Engineer: The target is a DUF4174 domain-containing protein from Aureimonas, possibly a single domain of it: MGALAMPQPGSAGPLDALRWEKRAFVVFARDKAAAARQLAALPARGLVERDMVVLLVSGEGAVKASGAAMDETPSSEALRRQFEVAPDVPFVALLVGKDGGVKVRETAPISAAALFGLIDGMPMRQQEMRSQ

The starting nanobody, numbered sequentially along its chain, is: QVQLVESGGGLVQAGGSLRLSCAASGFTISTALTRWYRQAPGKEREWVAAIMPNSDSTYYADSVKGRFTISRDNAKNTVYLQMNSLKPEDTAVYYCNVVIKIGGVIRDSYWGQGTQVTVSA

Structure prediction before any mutation:
């Protein structure tokens, strides 16, 4: 009968350190090899250019970070709680904007062209490209 | 040498106001991303507010939106956090963070030592 506690926008979260500095691409894959394949599909230069950290979450093991630098890597438990991804989900990948919002949710691997194209069409990314 | 010095914390009753300052030396603060974070005892550090480099754009966590205002005074090389309508849940150590980005790929990040804000019921 009691209401479930829902995550609230703007509350402390595992990606708060990135807020307004970096984007995150959070890959939850039951199979560690599937997560690695998703990362391998994303050119490192393209990730860094877009201020993007890739976080690979496989099972309940340690989270692996790639792409743009990140000082401390969140736990898998914190990421699954924040984004409501159960460990039995085969694959889901989330693009998290600099504002902390989920911009894209994919249930299958995504190509670099598709992912970077989505990011490059966003207003903040377009403003960044004009300022460089 | 880059330095950040926070000040303005203290003890205040609920409903009161405080203004925090983050005074920068060794770089021009208007060219940096400046963020305020806070950390209550036993909790993870959380983002509070941001002011963008070379811009007047400001952003706030939902928990402080409408009550807190981030601003910059370029002449004093200082960023402020005006905190109004303070609540006991705003009690925390407040940290100033700046990010200076060189060439789009090089990142320097600096933190102040923090300033305590205590809001009593």
């Amino acid at each position: 009968m009691g209401a479930l506690a829902m995550p609230q926008p703007g509350s402390a979260g595992p990606l708060d350190a990135l807020r307004w500095e970096k984007r995150a691409f959070v890959v939850f894959a039951r199979d560690k090899a599937a997560a690695a394949r998703q990362l391998a599909a994303l050119p490192a230069r393209g990730l860094v250019e877009r201020d993007m950290v890739v976080l690979l979450v496989s099972g309940e093991g340690a989270v692996k970070a790639s792409g743009a630098a990140m000082d401390e890597t969140p736990s898998s438990e914190a990421l699954r709680r924040q984004f409501e991804v159960a460990p039995d989900v085969p694959f889901v990948a989330l693009l998290v904007g600099k504002d902390g919002g989920v911009k894209v949710r994919e249930t299958a691997p995504i190509s670099a062209a598709a992912l970077f194209g989505l990011i490059d069409g966003m207003p903040m990314r377009q403003q960044e490209m004009r300022s460089q | 040498q880059v330095q950040l010095v926070e000040s303005g914390g203290g003890l205040v009753q609920a409903g009161g106001s405080l203004r925090l300052s983050c005074a920068a030396s060794g770089f021009t603060i208007s060219t940096a991303l400046t963020r305020w974070y806070r950390q209550a005892p036993g909790k993870e550090r959380e983002w509070v507010a941001a002011i963008m480099p070379n811009s007047d754009s400001t952003y706030y966590a939902d928990s402080v939106k409408g009550r807190f205002t981030i601003s910059r005074d370029n002449a004093k090389n200082t960023v402020y956090l005006q905190m109004n309508s303070l609540k006991p849940e705003d009690t925390a150590v407040y940290y100033c963070n700046v990010v200076i980005k060189i060439g789009g790929v090089i990142r320097d990040s600096y933190w102040g030592q923090g300033t305590q804000v205590t809001v009593s019921a």

Analyst: The structures and the effect of every replacement are inferred from computer predictions, not measured.

Engineer: What does Y59L do in the binder's CDR2?

Analyst: It ranks far worse than the starting design. Tyr59 rests against the target's Trp20, and with leucine there the binder has no reliable placement. Leucine is hydrophobic too, so the tryptophan may need the broad face of an aromatic ring.

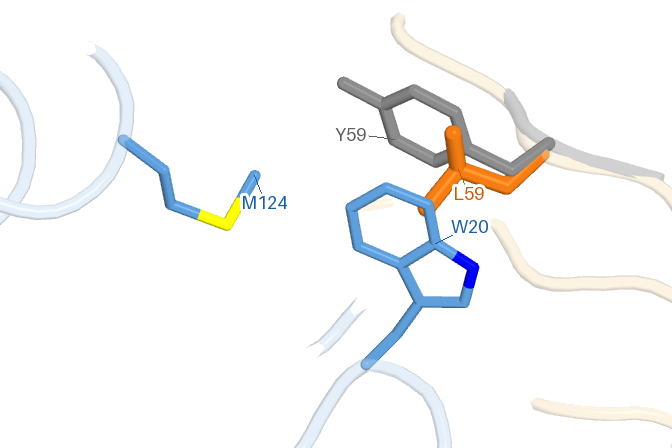
Y59L is overlaid on the earlier pose, with the old side chain gray, the new one orange, and target Trp20 and Met124 blue. These views use one predicted model apiece and draw its polar contacts as dashes; the text goes by what most predictions agree on, which may be fewer bonds.

Engineer: And M52F+R107G, in CDR2 and CDR3?

Analyst: That is a predicted loss. Met52 originally touches target Trp20, while Arg107 forms a salt bridge with target Glu21. The variant docks differently: Phe52 lies against the target's Val104, Glu106, Ile110, Ala114 and Leu118, and Gly107 makes no lasting contact. Neither replacement can be blamed alone.

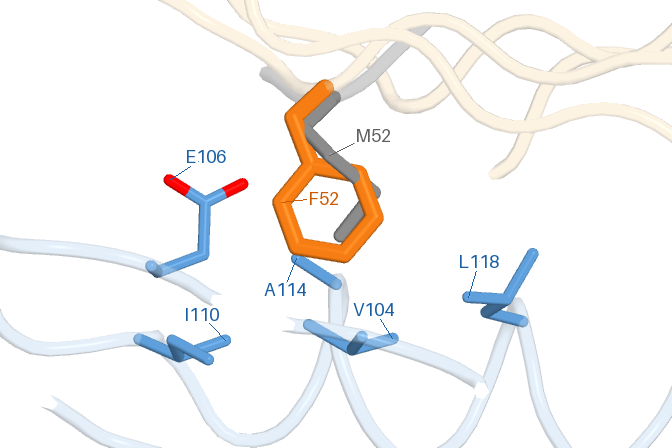
M52F is shown near target Val104, Glu106, Ile110, Ala114 and Leu118, with the old binder overlaid on the new pose.

Engineer: How does L33V fare in CDR1?

Analyst: The calculation strongly disfavors it. Leu33 lies against target Glu21, whereas the valine variant yields no dependable complex. Valine is shorter and may fail to reach the glutamate.

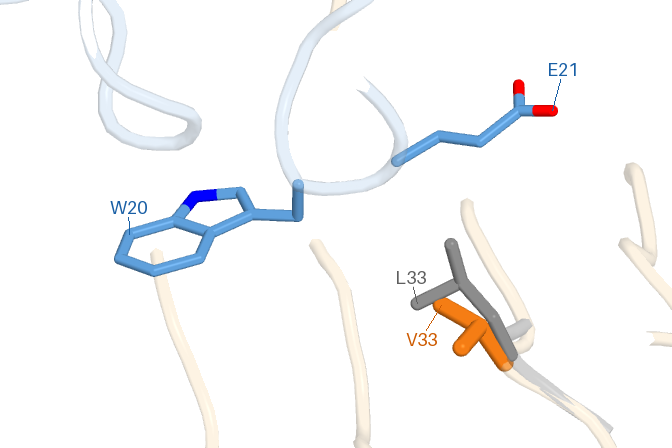
L33V is overlaid on the earlier pose beside target Trp20 and Glu21.

Engineer: What about L33I?

Analyst: It also ranks far worse, and its docking is uncertain. Isoleucine matches leucine in size but, like valine, branches next to the backbone. The fit against target Glu21 therefore seems to depend on shape.

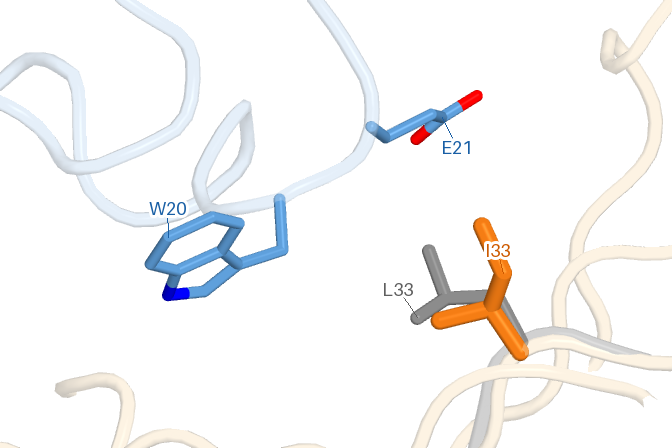
L33I appears in the earlier pose with target Trp20 and Glu21.

Engineer: What happens with S30Y+V99L, in CDR1 and CDR3?

Analyst: A large predicted loss. Ser30 has no consistent target contact, Val99 touches target Glu21, and the variant cannot be placed with confidence. A longer side chain at 99 might crowd the glutamate, though this pair doesn't separate the two effects.

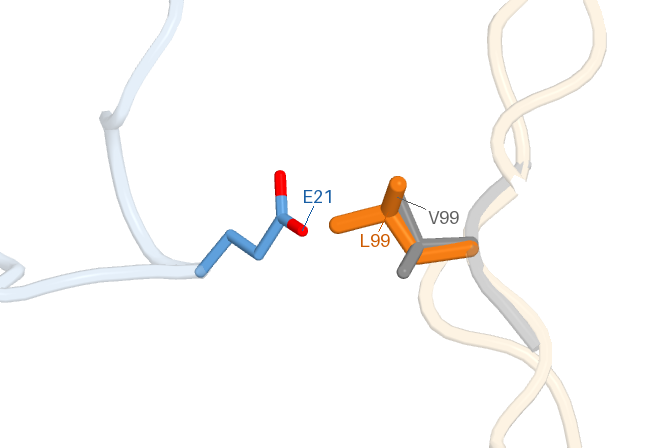
V99L is superimposed on the earlier pose next to target Glu21.

Engineer: And L33Y+V99F?

Analyst: It is computed to be highly unfavorable. Both original side chains lean on target Glu21, and with two aromatic rings in their place no convincing arrangement emerges. The rings may be too bulky, but either could be responsible.

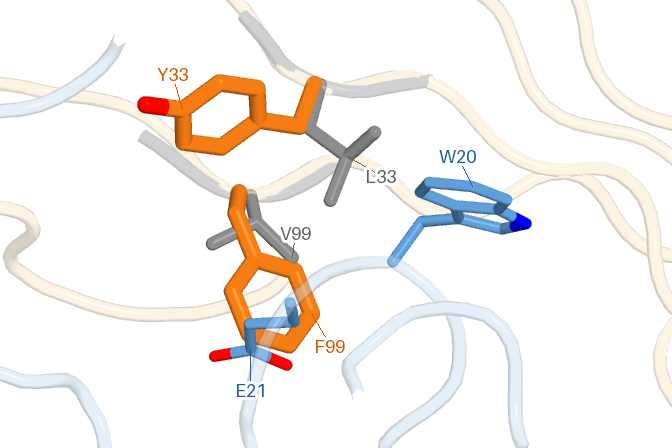
L33Y+V99F is overlaid on the earlier pose near target Trp20 and Glu21.

Engineer: What does R35V do in CDR1?

Analyst: It ranks far worse. Arg35 donates hydrogen bonds to the backbone of target Ala17 and Arg19 and forms a salt bridge with target Glu21. Valine's short, nonpolar side chain can do neither, which plausibly explains why this variant finds no clear docking position.

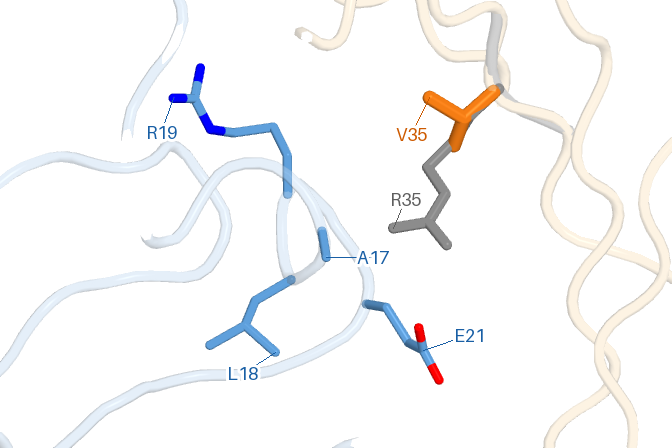
R35V appears in the earlier pose with target Ala17, Leu18, Arg19 and Glu21.

Engineer: How about K101Y+R107S, both in CDR3?

Analyst: The pair is heavily disfavored, so the starting sequence remains the best design so far. Lys101 forms a salt bridge with target Asp51, as Arg107 does with target Glu21. The variant's placement is unreliable, perhaps because it strips both positive charges facing these acidic residues.

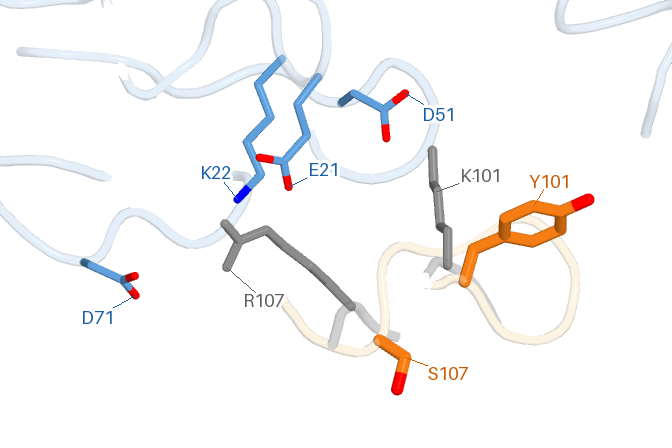
K101Y+R107S is overlaid on the earlier pose with target Glu21, Lys22, Asp51 and Asp71.

Engineer: What does S30Y do by itself?

Analyst: It ranks better and becomes the best design so far. Neither serine nor tyrosine here holds a contact with the target. Elsewhere, the binder's framework Tyr37 gains a hydrogen bond to the backbone of target Ala17, so the benefit may be indirect. This also points to V99L as the likely problem in S30Y+V99L.

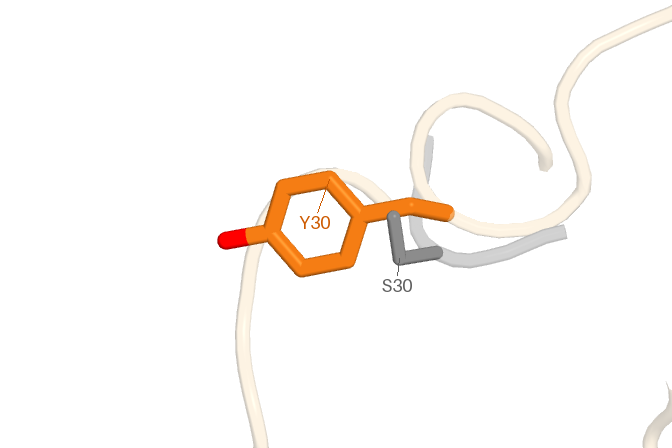
S30Y is shown with no target residue near enough to draw.

Engineer: With Tyr30 carried forward, what comes of L33K+Y59V?

Analyst: A steep predicted loss. Leu33, which touches target Glu21, and Tyr59, which touches target Trp20, change together, and the resulting complex is uncertain. Lysine could in principle pair with the glutamate, but nothing shows that it does. Given Y59L, losing the ring might be enough to explain the result.

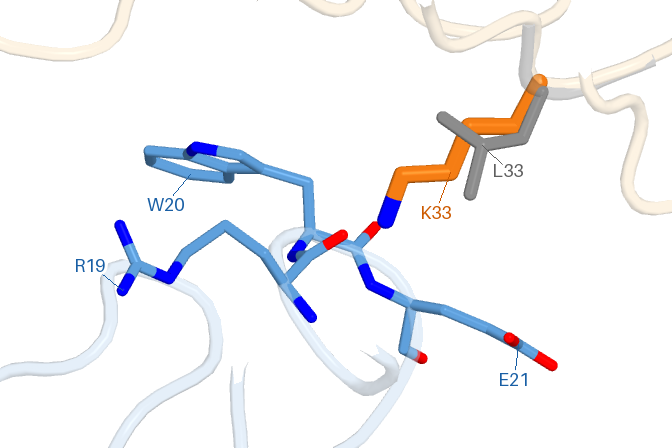
L33K is superimposed on the earlier pose beside target Arg19, Trp20 and Glu21.

Engineer: And L33M?

Analyst: It ranks far below the best design so far. Methionine is hydrophobic and flexible, yet it gives no trustworthy docking. Leucine's particular branched shape again appears to suit the space beside target Glu21.

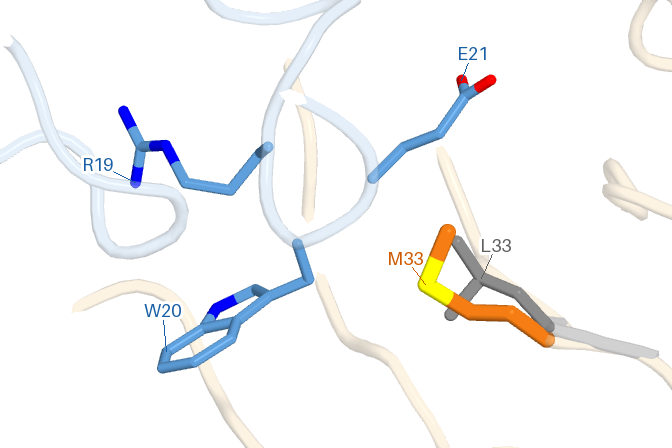
L33M appears in the earlier pose with target Arg19, Trp20 and Glu21.

Engineer: What about L33R+S109E, in CDR1 and CDR3?

Analyst: That is computed to be very unfavorable. Leu33, against target Glu21, gives way to a long cation, while Ser109, which has no stable contact, becomes an anion. No reliable complex is predicted. The other replacements at 33 suggest that losing leucine matters, although Glu109 could contribute.

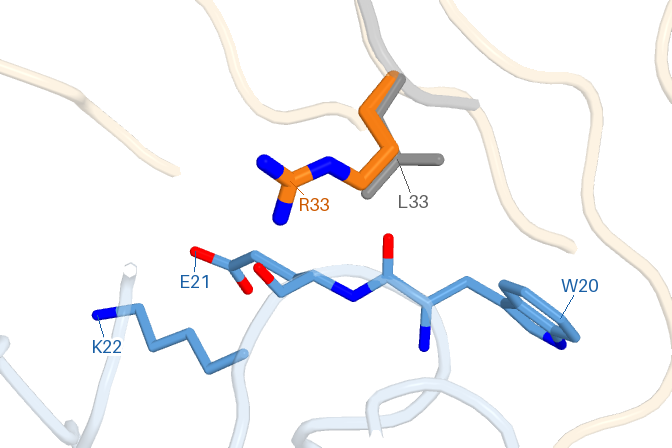
L33R is overlaid on the earlier pose near target Trp20, Glu21 and Lys22.

Engineer: How does V105Y+R107K fare in CDR3?

Analyst: The calculation favors it, and both replacements are carried forward. Val105 has no regular partner, but Tyr105 reaches Val48 and Glu49 on a target helix. Beforehand, Arg107 forms salt bridges with target Glu21 and Asp71 while sitting near the like charge of target Lys22. Lys107 instead pairs with target Asp51, which loses its bridge to binder Lys101. Added packing, less repulsion or both could account for the gain.

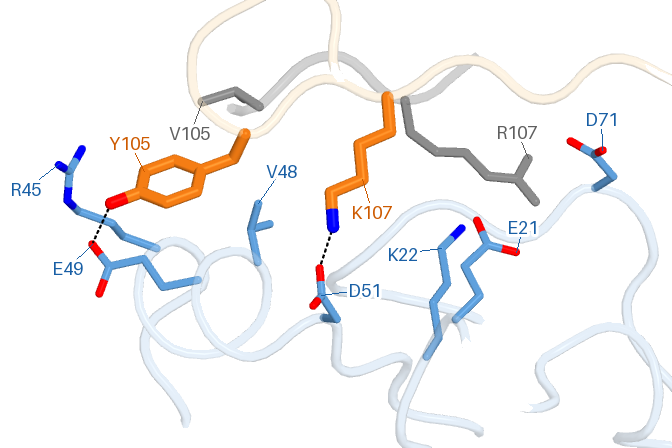
V105Y+R107K is shown with target Glu21, Lys22, Arg45, Val48, Glu49, Asp51 and Asp71.

Engineer: From there, what does Y105D do?

Analyst: It ranks worse, so Tyr105 stays. The contacts with target Val48 and Glu49 disappear, Asp105 finds no lasting partner, and the binder shifts. Aspartate offers little packing surface and may be repelled by Glu49, which suggests that the tyrosine is useful.

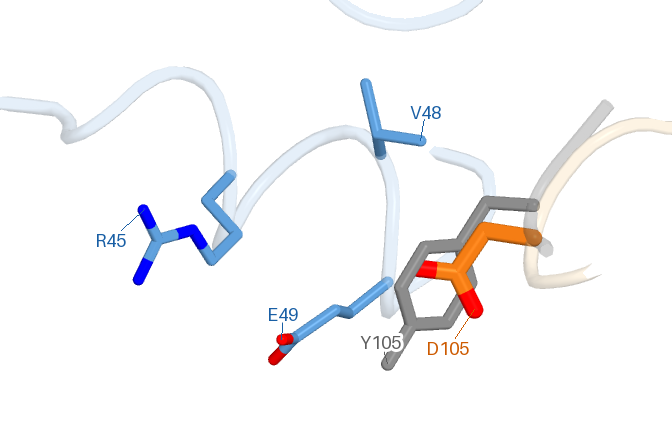
Y105D is shown near target Arg45, Val48 and Glu49.

Engineer: And I106T, next door in CDR3?

Analyst: It is a predicted gain and is kept. Threonine is smaller and more polar than isoleucine, but neither consistently touches the target, so the contacts don't explain the result.

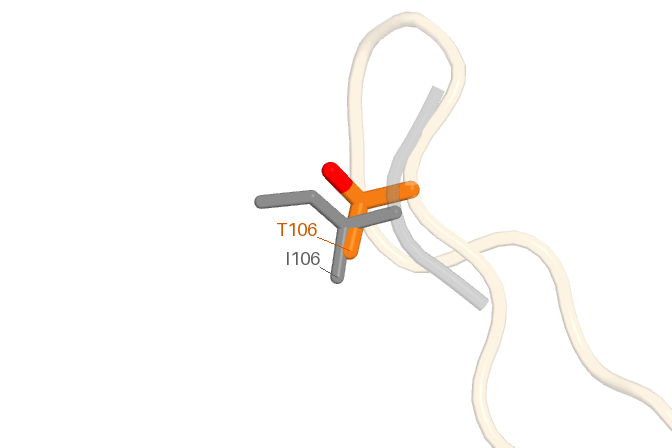
I106T is shown with no target residue within drawing distance.

Engineer: Which design is best overall?

Analyst: The one carrying S30Y+V105Y+I106T+R107K, which ranks far better than the start and has a confidently predicted interface: QVQLVESGGGLVQAGGSLRLSCAASGFTIYTALTRWYRQAPGKEREWVAAIMPNSDSTYYADSVKGRFTISRDNAKNTVYLQMNSLKPEDTAVYYCNVVIKIGGYTKDSYWGQGTQVTVSA

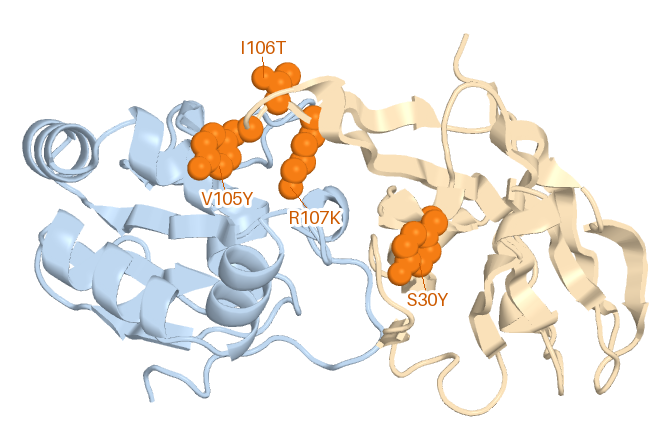
The whole final complex has the target in pale blue, the binder in pale orange, and the side chains changed by S30Y+V105Y+I106T+R107K as orange spheres.

Engineer: What does this target want from a binder?

Analyst: The predictions favor a close fit around the target loop bearing Trp20 and Glu21. The binder's Leu33, Trp47, Ala50, Met52 and Tyr59 give the tryptophan hydrophobic and aromatic neighbors. Leu33 and Val99 lie against the glutamate, while Arg35 supplies its countercharge. Arg35, Tyr37 and the backbone of Trp47 also make hydrogen bonds to the target stretch from Asp16 to Arg19. Binder positions 37, 47 and 50 are never varied, so their roles rest on modelled contacts alone.

In CDR3, the favored combination is an aromatic residue at 105 against target Glu49 and a lysine at 107 facing target Asp51. The binder's Tyr30 and Thr106 are favored too, without a direct contact to explain either.

The predictions argue against replacing Leu33, even with similar hydrophobic residues, removing the ring at 59, giving up Arg35, or putting aspartate at 105. Enlarging Val99 and stripping the positive charges at 101 and 107 also look unfavorable, though that evidence comes only from paired replacements.